User: What is the starting design, and how does it sit on its target, the arsenite efflux metallochaperone ArsD from Pseudomonadota?

Target sequence: MKKLEIYDPAMCCSTGVCGPEVDPVLVQFAADLKWVAEQGVTVQRYNLGQEPQAFAANADVVKQMATGMDRLPVVLVDGEIVSAGIYLTRAQLAHKLGLA

Starting antibody Fv: VH: QVQLVQSGAEMKKPGSSVKVSCKASGGTSSKYSIDWVRQAPGQGLEWMGGIMPPLGILKYAEKFQGRLTITADRATNTAYMELSSLRFEDTAIYYCARGDFGPGGGLQLGYWGQGTLVTVSS VL: DIVMTQSPLSLPVTPGEPASISCRSNQSLLLSNGKSALNWYLQRPGQSPQVLIYFASNRYPGVPDRFSGSGSGTDFTLKISRVEAEDVGVYYCMQTRRYPYTFGPGTKVDIK

Modelled complex:
Amino acid sequence: MKKLEIYDPAMCCSTGVCGPEVDPVLVQFAADLKWVAEQGVTVQRYNLGQEPQAFAANADVVKQMATGMDRLPVVLVDGEIVSAGIYLTRAQLAHKLGLA
Amino acid sequence: QVQLVQSGAEMKKPGSSVKVSCKASGGTSSKYSIDWVRQAPGQGLEWMGGIMPPLGILKYAEKFQGRLTITADRATNTAYMELSSLRFEDTAIYYCARGDFGPGGGLQLGYWGQGTLVTVSS
Amino acid sequence: DIVMTQSPLSLPVTPGEPASISCRSNQSLLLSNGKSALNWYLQRPGQSPQVLIYFASNRYPGVPDRFSGSGSGTDFTLKISRVEAEDVGVYYCMQTRRYPYTFGPGTKVDIK
């Protein structure tokens, strides 16, 4: 069973899909994470604007952020960073997770 | 080994503003947070907001949004809070607290200032 | 907001005896590293709060080993194995899992 963790930049809510203007990238990513969860993957998402302790408690994430704010989102598979600074496509998520 | 020294007590009228300083001294990590916590007479502790410069975070509790400003000056190692539109119920002791990120990254608020009494009365 | 509760709110103690304080949150405080974002503070009369425990069970440097913390997720306990006169004050739990940070209402520990 794979675990996918996403450390998002500060957003108004857990998906960033909130308020009157919605970023289509975040809409698509939220849908893609739902699809990933349907494949049996444990998905956990952290919002910097709400959950700073989660970020501070992960030394690898803090190290990425020390390089710059553009390193968010940080994406981990089974505790290892697989990408930083971009929202992966569904195909990229499937590849990183070993899904067909 | 970190010491936090706050500015002195303030007597304020309703509708005015107060600015409280919090100067840190001693050996400090570059990875830290500064939080402001107040305590009304006979009451518990209330978190007001905080800043984590290493993570680019500045956050206010919703009840203080629009009235509270938190800043930090790295050159003087001093943090500030300013609370505007003061009300009688803002009478409290205001504390600054600092946590350094160690291994494991706990946000434990390990260092506290001596507190600054702000009295709001007409 | 995460609501923190404590029990009891008032705890008269006899020096030399153990004491136990309960703290409960209405949401899980668990982090991905298996630790809980829960801290304990003591505020002695007339003083600033001081940290005792972080991550639910880690003693802060300089805190006597008679203080111990336990629990995970939503239920936490602070224990004092042998209460001393200097342990009088108000004990607060606090969560840092989500903004806004919130404290429990406090447990006032007094000598009988």

Expert: All structures and outcomes here are computed, not measured, with each effect drawn from a comparison of predicted interfaces. Numbering is sequential along each chain.

The antibody gathers around the target's Leu48 to Ala57, where a loop runs into a helix. Light CDR-L3 meets the loop's Gln50 and Glu51, both chains surround Pro52 and Gln53 in the helix, and heavy CDR-H2 reaches Leu48 and Met65.

User: For the first step, should light F55L be considered a downgrade from the starting design?

Expert: Yes, a predicted downgrade. Light Phe55, in CDR-L2, rests against the target's Gln53. The leucine variant cannot be placed reliably, so its contacts are unknown, but a flat ring may cover the glutamine better. The start remains the working design.

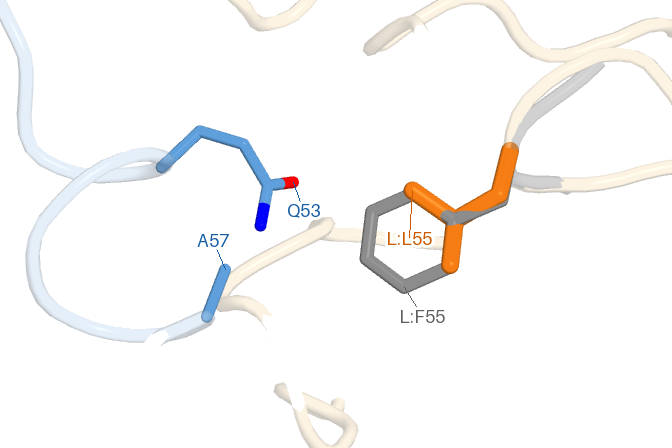
Light F55L laid onto the earlier pose, with the old side chain gray, the new one orange, and target Gln53 and Ala57 blue. Throughout, dashed lines are the polar contacts of just the one model drawn; the discussion ignores those that don't recur across predictions.

User: Does light L31Y show enhanced affinity over the working design?

Expert: No, predicted affinity is diminished. Light Leu31, in CDR-L1, nestles against the target's Gln53 and Ala54. Tyrosine yields no dependable binding arrangement, perhaps because its ring is too long to fit beside the helix.

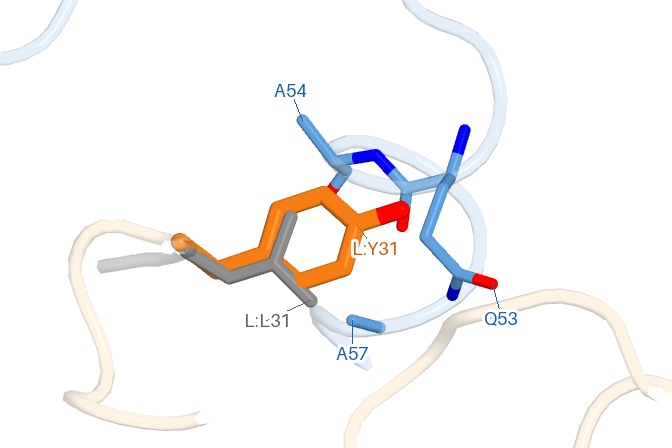
Light L31Y laid onto the earlier pose, near target Gln53, Ala54 and Ala57.

User: Were the binder to carry light S32N, how would it fare?

Expert: Likely worse than the working design. Light Ser32 hydrogen-bonds to the target's Glu5 and Tyr7. Asparagine can also form hydrogen bonds, but its size and geometry may suit this spot less well. The variant's placement is uncertain.

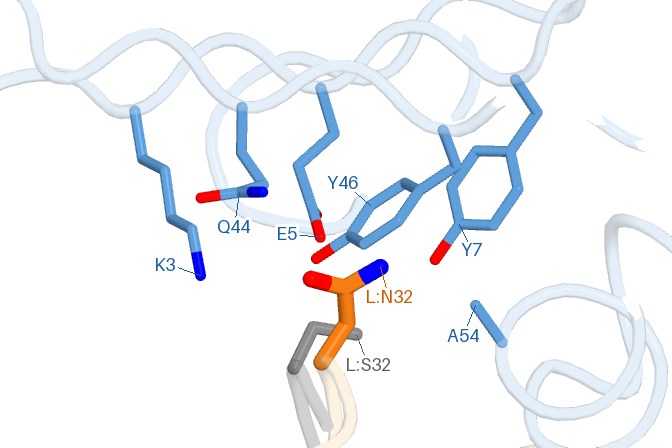
Light S32N laid onto the earlier pose, with target residues including Glu5, Tyr7 and Tyr46.

User: Should heavy G110D count as a downgrade?

Expert: Yes, the prediction is a downgrade. Heavy Gly110, in CDR-H3, has no consistent contact with the target, and the aspartate variant has no trustworthy placement. Contacts do not explain this, though a charged side chain might disturb the loop's shape.

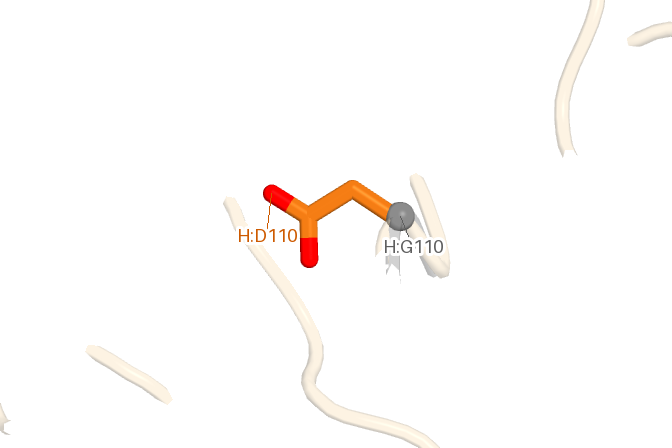
Heavy G110D laid onto the earlier pose, with no target residue close enough to draw.

User: Does heavy F101W enhance affinity?

Expert: No, it is expected to diminish it. Heavy Phe101, in CDR-H3, lies against the target's Ala56. With tryptophan the complex is poorly defined, possibly because the larger ring crowds the helix. The working design is still the start.

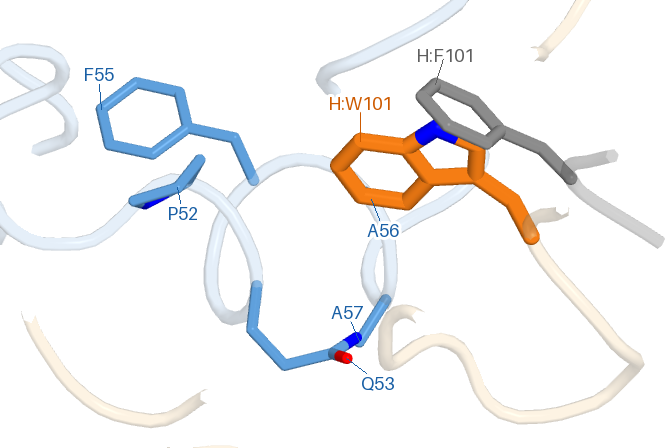
Heavy F101W laid onto the earlier pose, beside target Pro52, Gln53, Phe55, Ala56 and Ala57.

User: How would the binder fare with heavy G106A?

Expert: Likely far better. Glycine and alanine alike only graze the target's Gln53, and light Ser32 loses its hydrogen bond to the target's Glu5, so the contacts offer little explanation. Alanine restricts the backbone and may steady the part of CDR-H3 where heavy Gly105 and Leu107 meet Gln53. This replacement joins the working design.

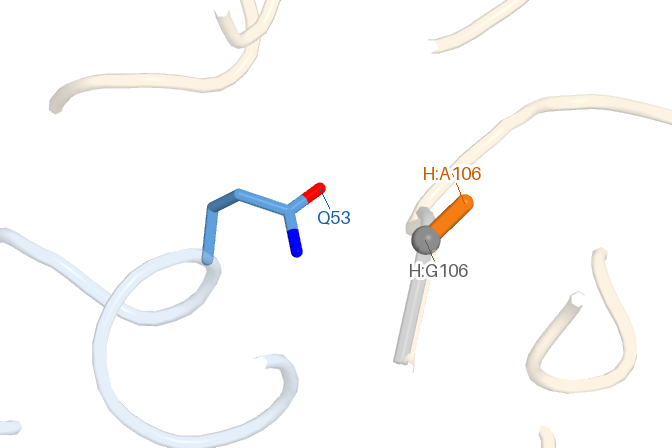
Heavy G106A next to target Gln53.

User: Is light T96N a downgrade from that working design?

Expert: No, essentially a lateral move in the prediction. Light Thr96, in CDR-L3, hydrogen-bonds to the target's Gln53, which asparagine merely brushes. Light Ala37 and Phe55 also lose contact with Gln53, and heavy Lys59 loses its bond to the backbone of target Gly49.

Meanwhile heavy Leu55 gains the target's Leu48 and Met69, and heavy Phe101 gains the target's Phe55. These changes may roughly cancel, and threonine stays.

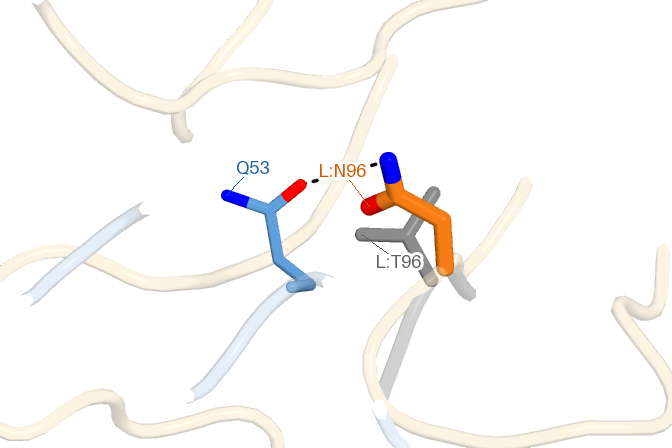
Light T96N next to target Gln53.

User: Does light R98S show enhanced affinity?

Expert: Yes, predicted affinity is enhanced. Light Arg98, in CDR-L3, lies against the target's Glu51 and forms a salt bridge with it, while serine only skims Gln50 and Glu51. Heavy Lys59 switches its hydrogen bond from the target's Gly49 backbone to Gln50, light Tyr99 gains target Gly49, and light Leu31 gains target Ala57. Heavy Leu55 and Leu107 ease away from target Met65 and Pro52, respectively.

Light Arg97 already pairs with Glu51, so the neighboring arginine may be dispensable, and a small residue may let the loop settle better. The working design now carries heavy G106A and light R98S.

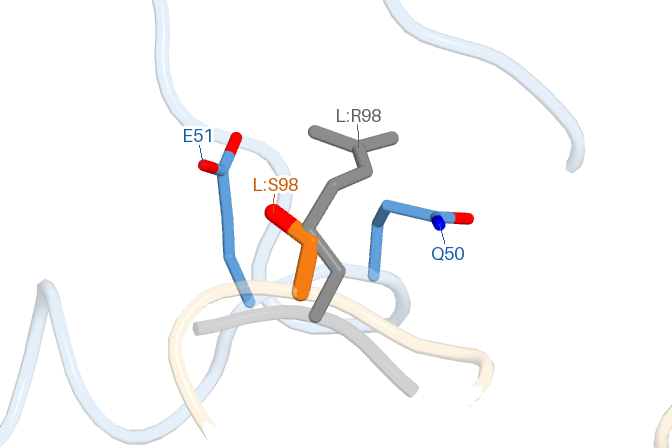
Light R98S beside target Gln50 and Glu51.

User: Were it also to carry light N33F, how would it fare?

Expert: Likely far worse. Light Asn33, in CDR-L1, hardly reaches the target's Ala57, whereas phenylalanine presses against Tyr46, Gln53 and Ala54. The antibody shifts, gaining heavy-chain contacts with target Leu48, Val62 and Met65. However, heavy Lys59 loses its hydrogen bond to target Gln50, heavy Gly105 loses its bond to target Gln53, and light Leu31 leaves target Ala54. The new packing seems to come at the expense of the central polar contacts.

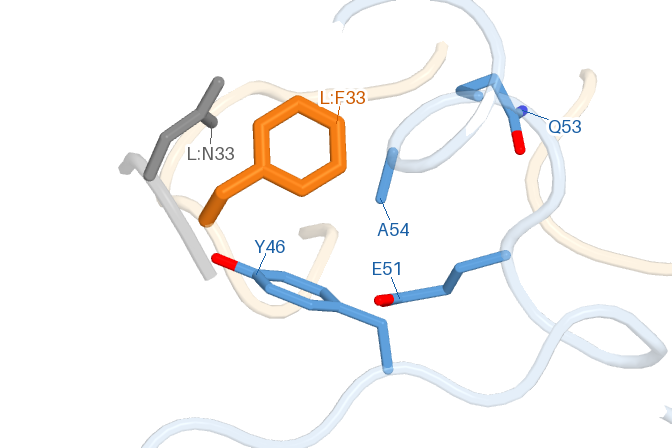
Light N33F with the old binder laid onto the new pose, near target Tyr46, Glu51, Gln53 and Ala54.

User: With light Ser98 in place, should light T96N be considered a downgrade?

Expert: Yes, here it is a predicted downgrade. Asparagine keeps threonine's hydrogen bond to the target's Gln53 and also leans against that residue. Heavy Leu55 gains target Met65 and Met69, and heavy Phe101 gains target Phe55, while light Leu31 loses target Ala54. These contacts do not clearly explain the decline. Asparagine helps in neither background, so threonine stays.

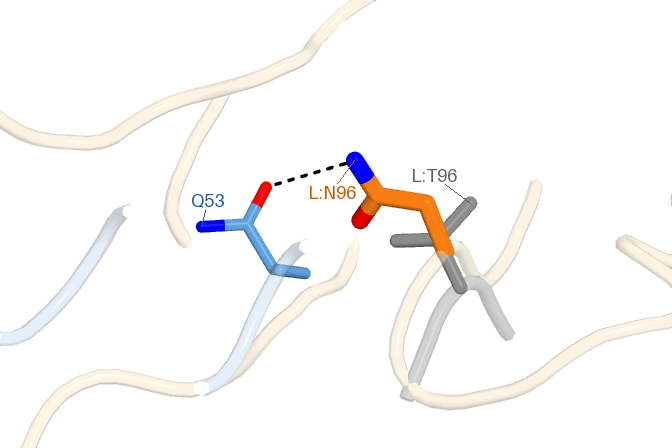
Light T96N beside target Gln53, in the design carrying light Ser98.

User: Does heavy A106G enhance affinity?

Expert: No, modelled affinity is diminished. Either residue makes only glancing contact with the target's Gln53. With glycine restored, heavy Leu107 gains a backbone hydrogen bond to Gln53 but stops packing against it. Alanine is favored in both comparisons, consistent with an effect on loop shape, and is kept.

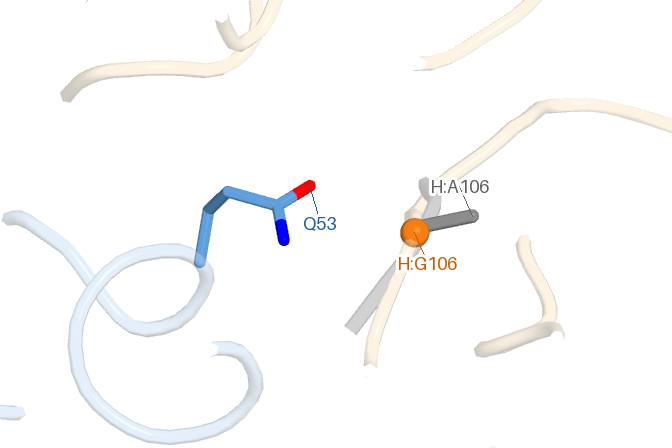
Heavy A106G next to target Gln53.

User: How would the binder fare with heavy K31R?

Expert: Likely worse. Heavy Lys31, in CDR-H1, has no lasting target contact in the working design. Arginine hydrogen-bonds to the backbone of target Ala56 and touches Ala59 and Val62, and the antibody moves.

Heavy Leu55 gains target Phe55 and Met65, and the backbone bond to target Gln53 passes from heavy Gly105 to Gly104. Heavy Met52 loses target Pro52, and heavy Lys59 loses target Gln50. A new grip at the edge may pull the antibody off its central contacts.

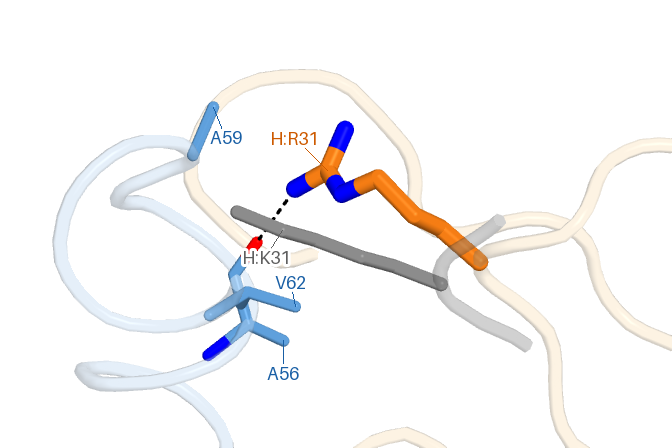
Heavy K31R with the old binder laid onto the new pose, near target Ala56, Ala59 and Val62.

User: Would light Y99W be a downgrade?

Expert: Yes, a large predicted downgrade. Light Tyr99, in CDR-L3, lies along the target's Gly49, Gln50 and Pro52 and hydrogen-bonds to Gln50, including backbone to backbone. The tryptophan variant finds no reliable position. Its differently shaped ring may fit the target loop poorly and upset that backbone pairing.

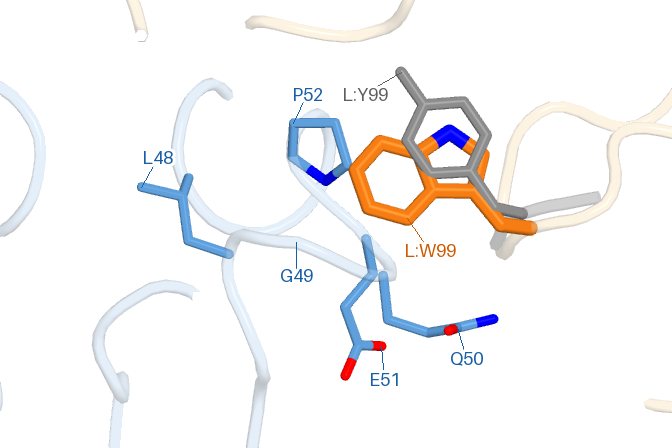
Light Y99W laid onto the earlier pose, along target Leu48 to Pro52.

User: Does light Y101H show enhanced affinity?

Expert: No, predicted affinity is greatly diminished. Light Tyr101, in CDR-L3, is only lightly in touch with the target's Pro52, and histidine makes no persistent target contact. Heavy Lys59 also loses its bond to target Gln50. So little direct contact hardly accounts for the drop, and tyrosine may instead support the surrounding loops.

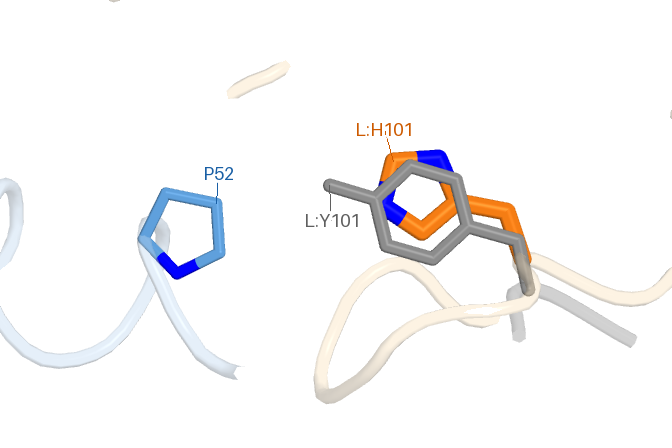
Light Y101H near target Pro52.

User: Were the binder to carry heavy K59S, how would it do?

Expert: Likely far worse. Heavy Lys59, in CDR-H2, hydrogen-bonds to the target's Gln50. Serine is probably too short to span that gap, although the variant's placement is too uncertain to confirm this.

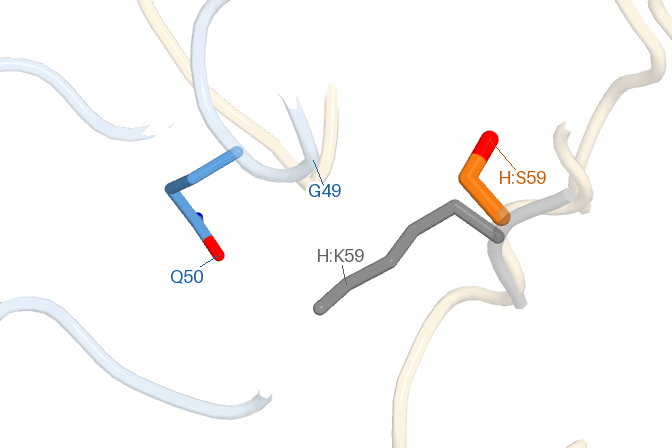
Heavy K59S laid onto the earlier pose, near target Gly49 and Gln50.

User: Should light R97S be considered a downgrade?

Expert: Yes, it is predicted to be a severe one. Light Arg97 forms a salt bridge with the target's Glu51, whereas serine just brushes Gln50 and Glu51. The antibody shifts, and light Leu31 loses target Ala54. With light Arg98 already replaced, this leaves the glutamate without a positive partner, which probably explains why serine suits one position and not its neighbor.

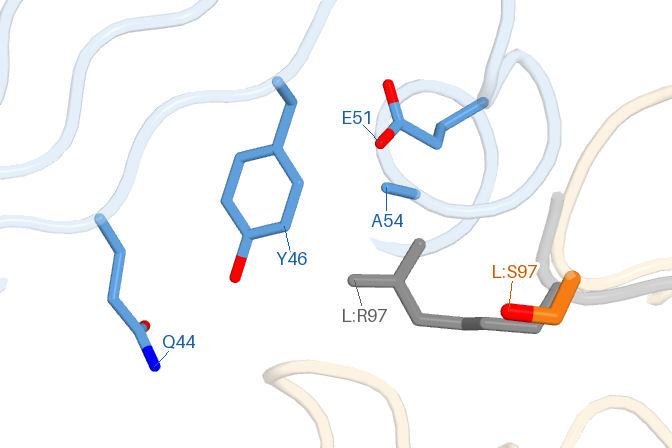
Light R97S with target Gln44, Tyr46, Glu51 and Ala54.

User: Does heavy L55S enhance affinity?

Expert: No, it is expected to diminish it sharply. Heavy Leu55, in CDR-H2, sits loosely against the target's Leu48, Met65 and Met69, and the serine variant has no well-defined complex. Even loose cover of this hydrophobic patch may matter, and a small polar side chain would provide little.

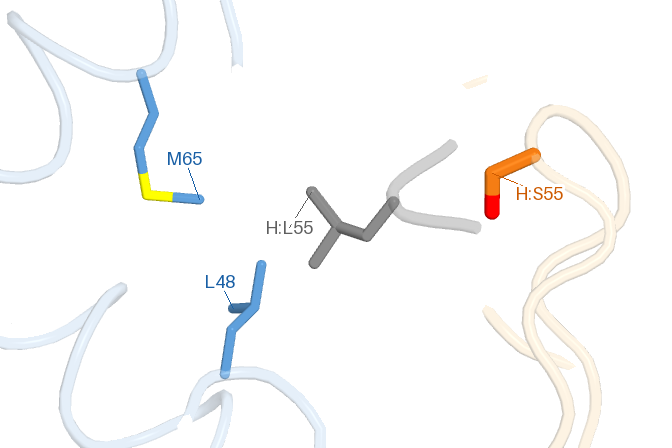
Heavy L55S laid onto the earlier pose, near target Leu48 and Met65.

User: How would the binder fare with light Y99I?

Expert: Likely far worse. Light Tyr99 follows the target's Gly49, Gln50 and Pro52 and pairs with the Gln50 backbone, while the isoleucine variant cannot be positioned with confidence. Since both a larger ring and a branched aliphatic side chain do badly, tyrosine's particular shape, or perhaps its hydroxyl, seems to matter.

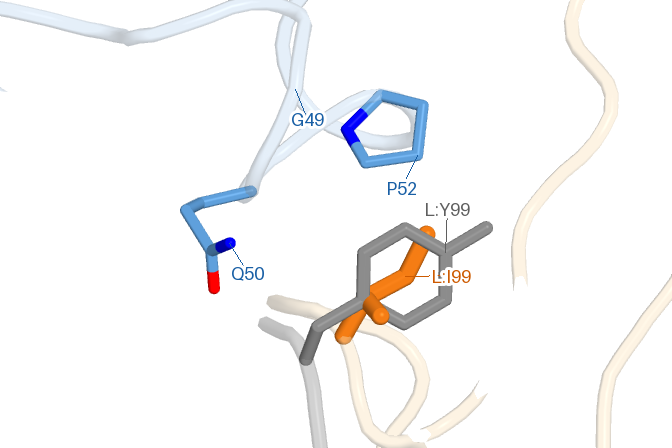
Light Y99I laid onto the earlier pose, beside target Gly49, Gln50 and Pro52.

User: Which design is best overall?

Expert: The one carrying heavy G106A and light R98S. It is predicted to bind far better than the start, with moderate confidence in its interface.

Final sequences: VH: QVQLVQSGAEMKKPGSSVKVSCKASGGTSSKYSIDWVRQAPGQGLEWMGGIMPPLGILKYAEKFQGRLTITADRATNTAYMELSSLRFEDTAIYYCARGDFGPGGALQLGYWGQGTLVTVSS VL: DIVMTQSPLSLPVTPGEPASISCRSNQSLLLSNGKSALNWYLQRPGQSPQVLIYFASNRYPGVPDRFSGSGSGTDFTLKISRVEAEDVGVYYCMQTRSYPYTFGPGTKVDIK

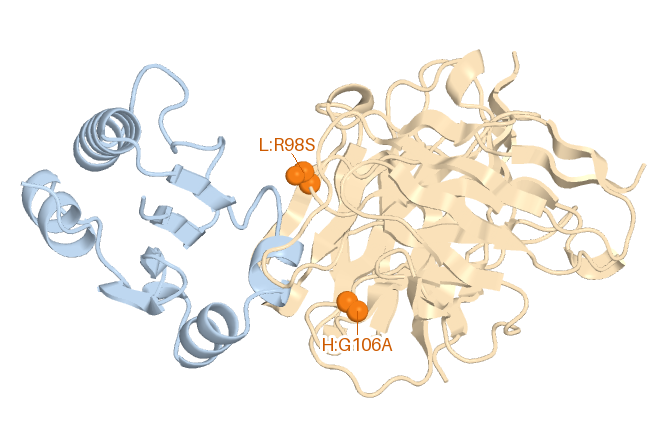
The whole final complex, with the target pale blue, the binder pale orange, and side chains that differ from the start as orange spheres.

User: What does this target want from a binder?

Expert: The predictions favor a close fit around the target's Gly49 to Gln53. Target Gln50 wants the long reach of lysine at heavy 59 and backbone pairing with tyrosine at light 99. Target Glu51 wants arginine at light 97, with a small serine beside it at light 98. Target Gln53 takes hydrogen bonds from light Thr96 and the heavy Gly105 backbone, and packs with heavy Leu107.

Around that center, heavy Met52 and Ile57 cover target Pro52, while light Leu31 and heavy Phe101 supply hydrophobic contact along the helix. The predictions also favor alanine at heavy 106, leucine at heavy 55 and tyrosine at light 101, although these touch the target only lightly.

They disfavor larger side chains at light 31 to 33 and heavy 101, leucine in place of light Phe55, and aspartate at heavy 110. Also avoid replacements such as light N33F and heavy K31R, whose added contacts shift the modelled antibody and cost it the hydrogen bond to target Gln50.